Client: The target is Centromere protein S, with this sequence: MEEEEWSEEQQRFSYLQRLKAAVHYTVGCLCEEVASDKDMQFSKQTIAAISEVTFGQCENFAKDLEMFARHAKRSTINTEDVKLLARRSHSLLKYITEKNEDIAQLNLEKKAKKKKKLEDENRNSVESAEAGVEESEN

The starting minibinder is: SRMSRKERALLLLVILAVALSPDSQKLIFGDDSDEEVDEILDAVEDDDEEALDEALDRFEDDNDNDVFDLLFDLFSFEFSS

Structure prediction before any mutation:
């Protein structure tokens, strides 16, 4: 009686096939949405080609992100790493840089609001203690 | 807020792309993300849109970070006409 043993390589290959099938499904959904928006149809061959190109780009992004973390010896990935993904396309890099600046500005505003809120709460706590408004209802 | 079908597909694509590299997945989504990705893959394979929506919503709630947001913007640009 023969026992079946799955190597780590076989398990990873099977998992990658699951991921590839899911990418094809997802691209099909995107193509349907674009076709509906533009009142057009994509052939099955066109959808398959888009799916293969998309999967290849996804692989390249994953390799690049892994390489960036390895090069920087960081235990985290940050938004600058995402900008590096766009390094080869001027229009994409411009767009992503603008979005990254928007995110950074929003975070600065959140940090400033949090700091102000903490200061206001500290002042309000002192005023509340003086006024004796701490009455428990629970 | 309710995701459109296009937004859902783009979100899914981002998750799948990161999952192609286990190191990147761990660094961006955390150590426990393997189970979340498996839930998403199961929902896709079952063609269960409700399960897929729930799995994606949970994933997005658990992974509310700037890197994920910026990756979504990158993929949105690539797929805009």
């Amino acid at each position: 009686m023969e026992e079946e043993e799955w190597s780590e390589e076989q398990q990873r290959f099977s998992y990658l096939q699951r991921l590839k099938a899911a990418v094809h499904y997802t691209v099909g959904c995107l193509c349907e949405e674009v076709a509906s928006d533009k009142d057009m149809q994509f052939s099955k061959q066109t959808i398959a080609a888009i799916s293969e190109v998309t999967f290849g780009q996804c692989e390249n992004f994953a390799k690049d992100l892994e390489m960036f973390a390895r090069h920087a010896k960081r235990s985290t990935i940050n938004t600058e790493d995402v900008k590096l993904l766009a390094r080869r396309s001027h229009s994409l890099l411009k767009y992503i840089t603008e979005k990254n600046e928007d995110i950074a500005q929003l975070n600065l505003e959140k940090k400033a609001k949090k700091k102000k809120k903490l200061e206001d709460e500290n002042r309000n706590s002192v005023e509340s203690a003086e006024a004796g408004v701490e009455e428990s209802e629970n | 807020s309710r995701m459109s079908r296009k937004e859902r597909a783009l979100l899914l694509l981002v998750i799948l792309a990161v999952a192609l590299s286990p190191d990147s997945q761990k660094l961006i989504f955390g150590d426990d993300s393997d189970e979340e990705v498996d839930e998403i893959l199961d929902a896709v394979e079952d063609d269960d849109e409700e399960a897929l929506d729930e799995a994606l919503d949970r994933f997005e709630d658990d992974n509310d970070n700037d890197v994920f947001d910026l990756l979504f913007d990158l993929f949105s640009f690539e797929f805009s006409s």

Consultant: All the structures here are computer models, and every effect on binding is predicted from them, not measured.

Client: What does L41Q do in the binder's third helix?

Consultant: Predicted affinity decreases sharply. The binder's Leu41 rests against the target's Tyr15, Arg18 and Leu19, whereas with glutamine the binder cannot be placed reliably. A polar amide is probably a poor substitute for leucine on this largely greasy patch.

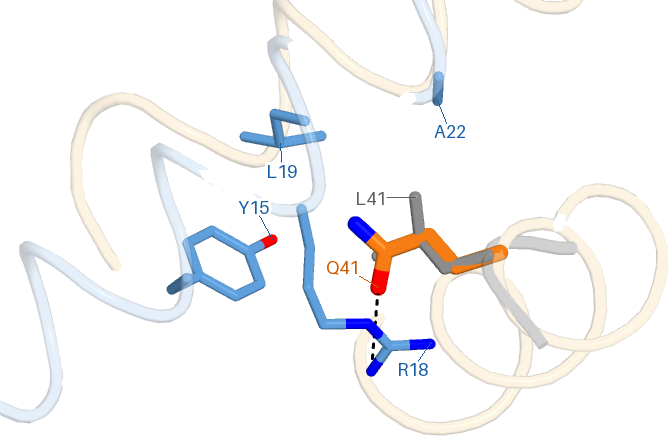
L41Q beside target Tyr15, Arg18 and Leu19, with the old side chain gray, the new one orange and target residues blue. Only one of the repeated predictions is pictured each time, with dashes for its possible hydrogen bonds; the text follows the consensus of the predictions, so the two can differ.

Client: And L12F, in the first helix?

Consultant: This variant is predicted to bind more weakly. The binder's Leu12 touches target Tyr25 and Thr26, but phenylalanine keeps only Thr26, and binder Lys6 loses target Glu33. The rigid ring may be unable to settle where leucine does.

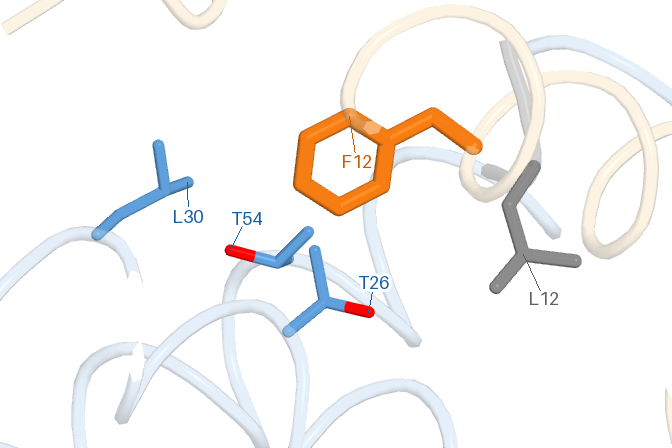
L12F near target Thr26, Leu30 and Thr54, with the old binder overlaid on the new pose.

Client: What about L13F, S21A, L27K and D34S together?

Consultant: The combination is predicted to be damaging. The binder's Leu13 nestles among target Val23, Thr26, Thr54 and Cys58, and phenylalanine gives up Val23. Binder Ala21 adds target Glu66 and binder Lys27 adds target Thr76, while position 34 stays off the interface. Binder Leu10 and Leu74 also lose hydrophobic contacts, so poorer packing is plausible, though no single swap can be blamed.

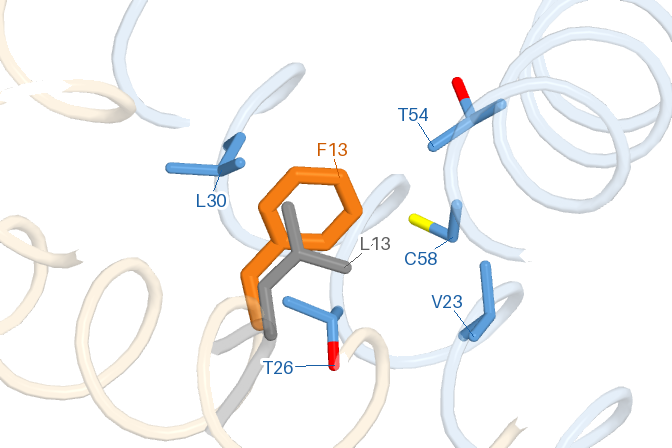
L13F among target Val23, Thr26, Thr54 and Cys58.

Client: How do K6Q, L13M, A19E and L27Y fare?

Consultant: Predicted affinity decreases. The binder's Met13 keeps leucine's partners, and its Glu19 gains a hydrogen bond to target Tyr15. However, binder Gln6 only grazes target Glu33, and binder Tyr27 trades target Ile77 for Thr76. Those losses, or a new charge beside target Leu19, may outweigh the gain.

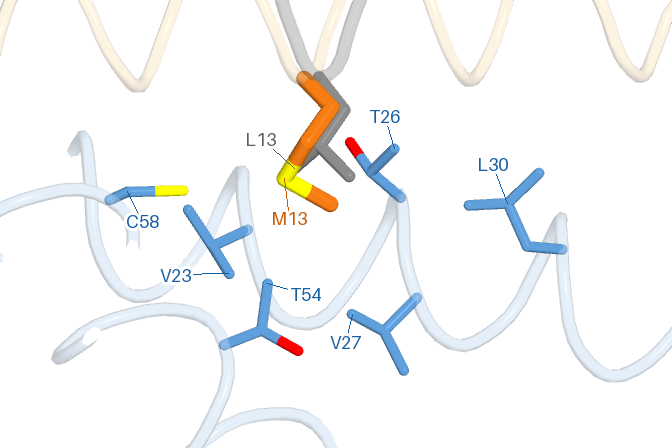
L13M with target Val23, Thr26, Thr54 and Cys58.

Client: Suppose the swaps are L10M, V44A, L70F and F79W?

Consultant: Weaker binding is predicted. In the binder's fifth helix, Leu70 fits among target Thr79, Val82, Ile96, Lys99, Asn100 and Ile103; phenylalanine loses Ile96, Lys99 and Asn100. Binder Ala44 no longer reaches target Ala22. Binder Met10 keeps target Leu30 and binder Trp79 adds target Val27 and Ile50, but that apparently does not compensate.

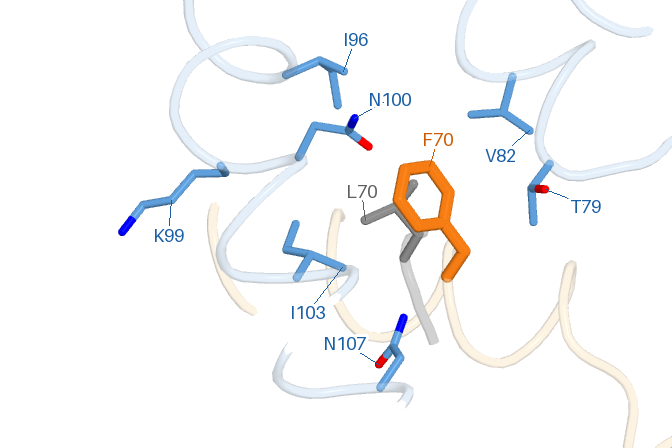
L70F amid target Thr79, Val82, Ile96 and Ile103.

Client: And L10M with Q25R, V44L and E45S?

Consultant: That set is predicted to be damaging. The binder's Met10 and Leu44 keep the old contacts, and its position 25 still only skims target Tyr15. The clearest change is at target Arg18, which loses its salt bridges to binder Glu45 and Asp38. This suggests that the acidic cluster matters, although the swaps are not separated.

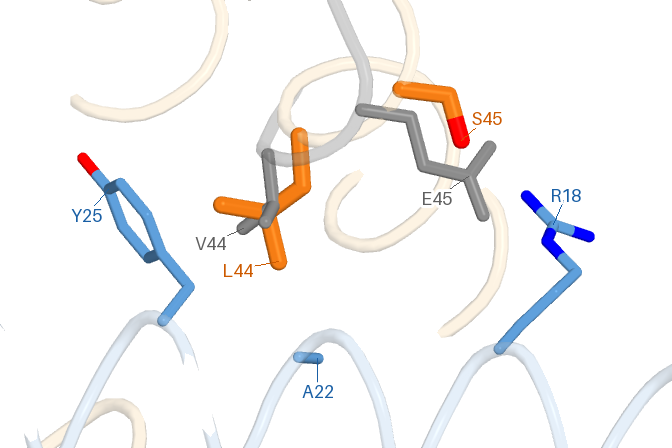
V44L and E45S beside target Arg18, Ala22 and Tyr25.

Client: What happens with K6R, D66L, L70I and F77S?

Consultant: Predicted affinity decreases, and the binder shifts on the target. Its Leu66 loses aspartate's hydrogen bond to target Asn107, and its Ile70 merely brushes target Ile96. Binder Ser77 gives up the ring's contacts with target Ser91, Leu92 and Tyr95, and binder Arg6 leaves target Glu33. Much of the fifth helix's grip is gone, a likely cause.

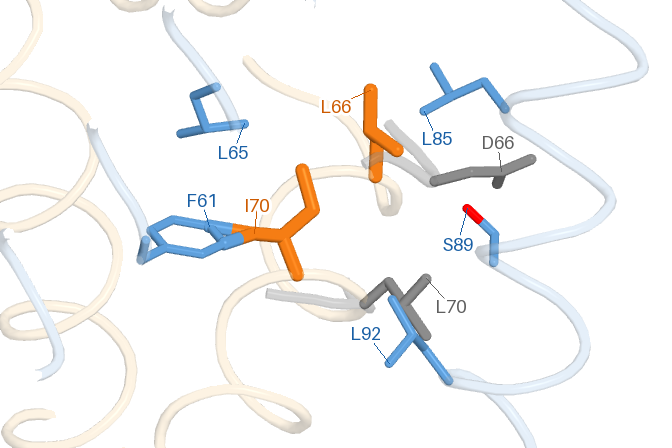
L70I and D66L with target Phe61, Leu65, Leu85 and Leu92, the old binder overlaid on the new pose.

Client: What about D47G, V67A, S76Y and F77Y?

Consultant: This variant is predicted to bind more tightly, so it replaces the starting sequence as the working design. The binder's Tyr77 keeps phenylalanine's packing against target Ser91, Leu92 and Tyr95 and adds a hydrogen bond to Ser91. Binder Tyr76 lightly touches target Tyr95, binder Ala67 lets go of target Thr79, and loop residue Gly47 drops a faint contact with target Tyr25. The added hydroxyl at position 77 is an appealing explanation, but the credit belongs to the group.

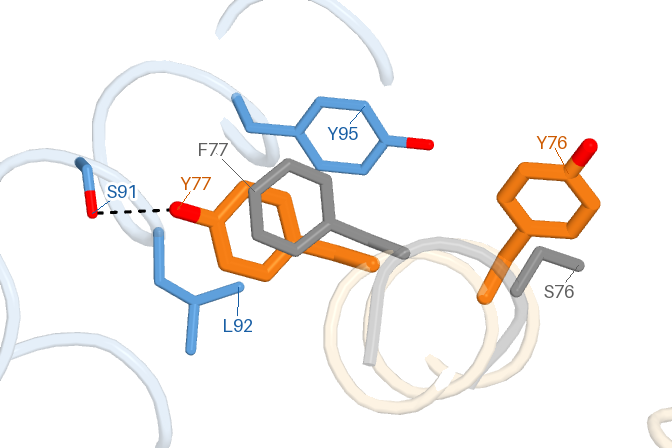
F77Y and S76Y beside target Ser91, Leu92 and Tyr95.

Client: With those carried forward, what does E49I do in the fourth helix?

Consultant: It is predicted to be tolerated, with essentially no change, and is not kept. The binder's Glu49 hardly reaches target Tyr25, and isoleucine finds no lasting partner, so this position seems peripheral.

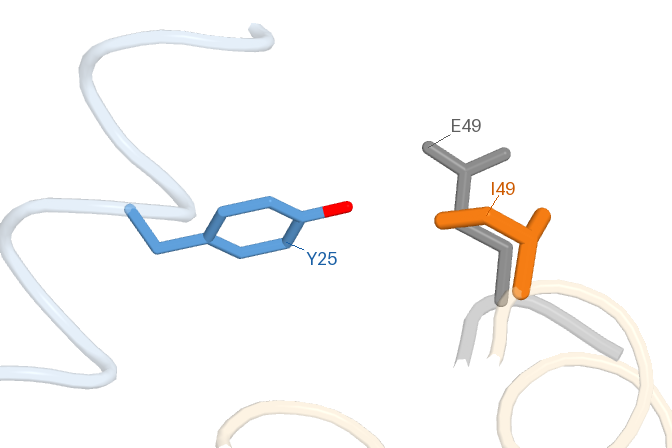
E49I and target Tyr25.

Client: How about L41Y?

Consultant: It is predicted to be severely damaging. The binder's Tyr41 still lies against target Tyr15, Arg18 and Leu19, and even adds a hydrogen bond to Tyr15, so the contacts do not explain the drop. Since glutamine also fares badly, the site may need both leucine's size and its nonpolar character.

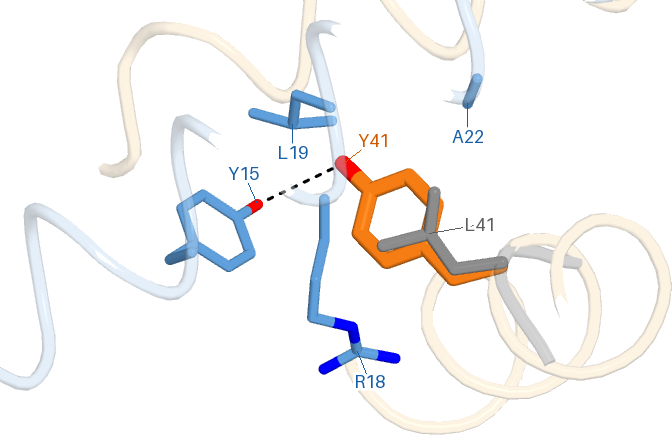
L41Y with target Tyr15, Arg18, Leu19 and Ala22.

Client: And L74I, in the fifth helix?

Consultant: Predicted affinity is about level, and the working design keeps leucine. The binder's Ile74 holds on to target Phe61, Leu85 and Ile96 while exchanging Leu92 for Val82. Elsewhere, binder Arg5 loses its salt bridge to target Glu33. This hydrophobic pocket appears to accept either branching pattern.

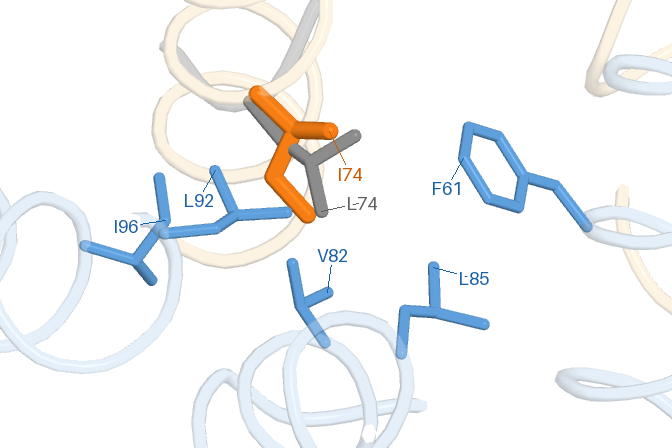
L74I among target Phe61, Val82, Leu85, Leu92 and Ile96.

Client: What does L27M do in the second helix?

Consultant: It is predicted to be advantageous and joins the working design. The binder's Leu27 lies along the target loop of Ser75, Thr76 and Ile77. Methionine keeps those, reaches target Glu66 and Arg70 on the adjoining helix, and gains a hydrogen bond between its backbone and that of Ile77. Its longer, unbranched side chain probably spans helix and loop while letting the backbones approach.

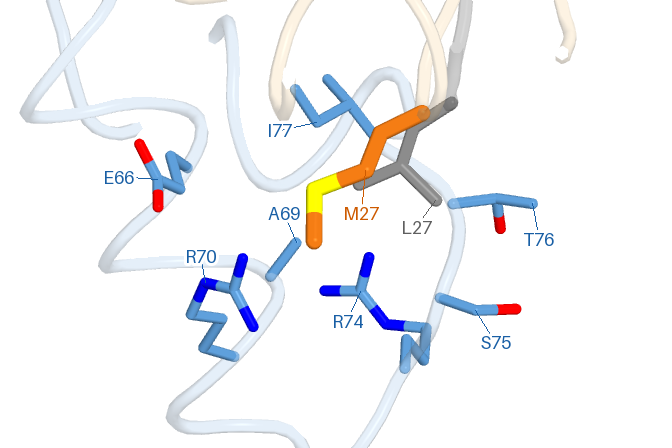
L27M with target Glu66, Arg70, Ser75, Thr76 and Ile77.

Client: On that background, what about D73E?

Consultant: The swap is predicted to be tolerated without real gain, so aspartate stays. Either acid at binder position 73 leans on target Lys99, and the longer glutamate adds a hydrogen bond to target Tyr95. Such a bond may do little more than replace one with water.

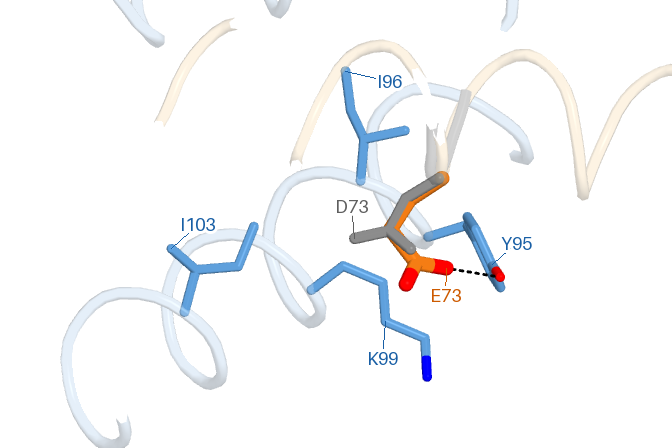
D73E near target Tyr95 and Lys99.

Client: And A9E, in the first helix?

Consultant: Predicted affinity decreases. The binder's small Ala9 sits against target Leu30. Glutamate also touches target Cys29, but brings its negative charge near target Glu33. Meanwhile binder Leu12 loses target Tyr25, and binder Leu13 loses target Thr26. Repulsion and crowding could both be disturbing the helix's fit.

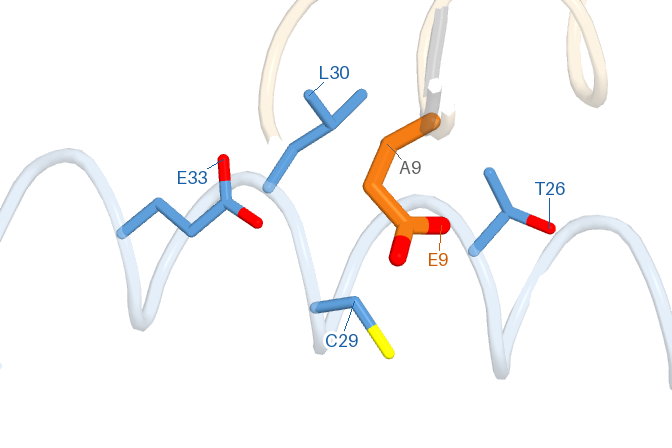
A9E beside target Cys29, Leu30 and Glu33.

Client: What comes of L10W, P22Q, S24Y and Y77T?

Consultant: Far weaker binding is predicted, and no dependable arrangement emerges. In the working design, binder Leu10 touches target Leu30, binder Pro22 meets target Arg12, and binder Ser24 hydrogen bonds to the backbone of target Ala62. Adding bulk there while removing the binder's Tyr77 ring may disrupt several patches at once, but there are no trustworthy new contacts to check.

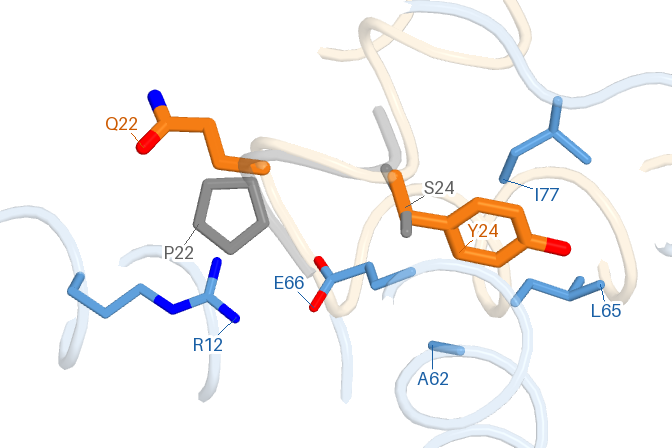
S24Y and P22Q with target Arg12, Ala62, Leu65 and Glu66.

Client: How do A19L, S21W, D23Y and A67V fare?

Consultant: Together they are predicted to be very damaging. The binder's Asp23 forms a salt bridge with target Arg70, whereas tyrosine has no stable partner. Binder Leu19 and Trp21 keep the earlier contacts, and binder Val67 regains target Thr79. Yet binder Leu13 loses target Val23 and Cys58, and binder Ser24 loses its hydrogen bond, so the harm may spread beyond the swapped positions.

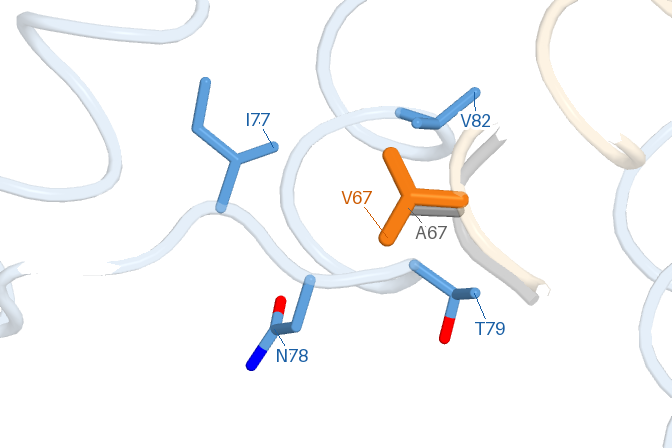
A67V beside target Ile77, Asn78 and Thr79.

Client: What about L13H, V44W, L70S and D73Y?

Consultant: Predicted affinity decreases steeply. The binder's His13 hydrogen bonds to target Thr26 but leaves Val23, Thr54 and Cys58. Its Ser70 bonds to target Asn100 but retains packing only with Val82. Binder Trp44 and Tyr73 both broaden their contacts, which seemingly cannot offset putting polar groups in place of well-enclosed leucines.

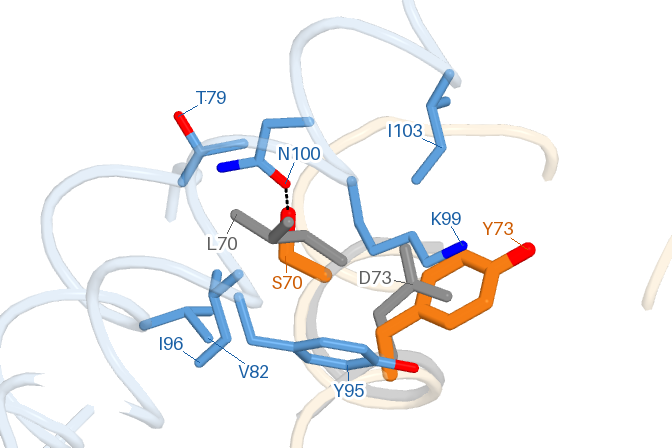
L70S and D73Y with target Val82, Tyr95, Lys99, Asn100 and Ile103.

Client: And L13T alone?

Consultant: It is predicted to bind more weakly than the working design. The binder's Thr13 makes a hydrogen bond to target Thr26 but loses leucine's packing against Val23, Thr26, Thr54 and Cys58. With the swap isolated, this is more direct evidence that filling the pocket matters more than bonding to it.

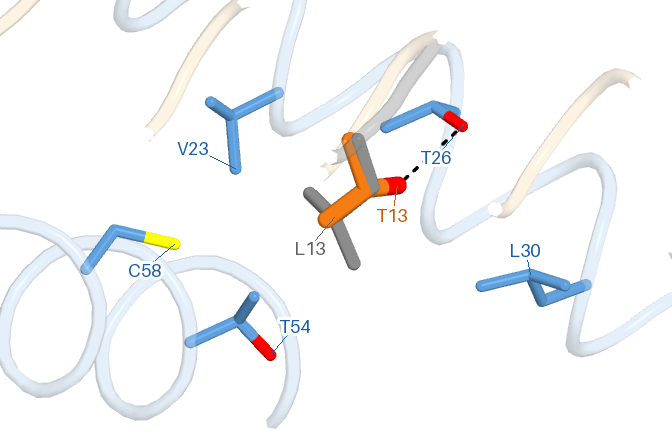
L13T among target Val23, Thr26, Thr54 and Cys58.

Client: Which design comes out best overall?

Consultant: The one carrying L27M, D47G, V67A, S76Y and F77Y, which is predicted to bind much more tightly than the start: SRMSRKERALLLLVILAVALSPDSQKMIFGDDSDEEVDEILDAVEDGDEEALDEALDRFEDDNDNDAFDLLFDLFYYEFSS

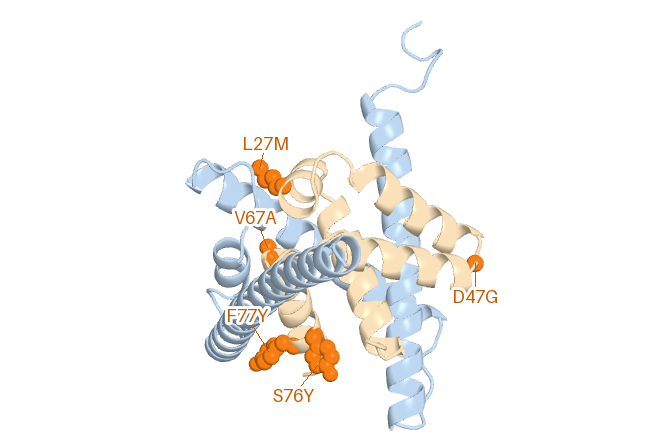
The whole final complex, with the target pale blue, the binder pale orange and side chains that differ from the start as orange spheres.

Client: So what does this target want from a binder?

Consultant: The predictions favor snug aliphatic side chains on its helices. The clearest cases are binder Leu41 against target Tyr15, Arg18 and Leu19, and binder Leu12 and Leu13 around target Thr26. Binder Leu70, between target Val82 and Ile103, also looks important, though its replacements all come with other swaps. Binder position 74 takes leucine or isoleucine.

Around that core, they favor methionine at binder position 27, bridging the target's Ile77 loop and its neighboring helix, and a small alanine at position 9. Grouped swaps give more tentative support to an aromatic ring at binder position 77, ideally tyrosine, and to acidic residues facing target Arg18 and Arg70.

They disfavor polar groups or large rings in place of the core leucines, and a negative charge beside target Glu33. An extra hydrogen bond is no guarantee of higher predicted affinity, particularly when it comes at the expense of hydrophobic packing.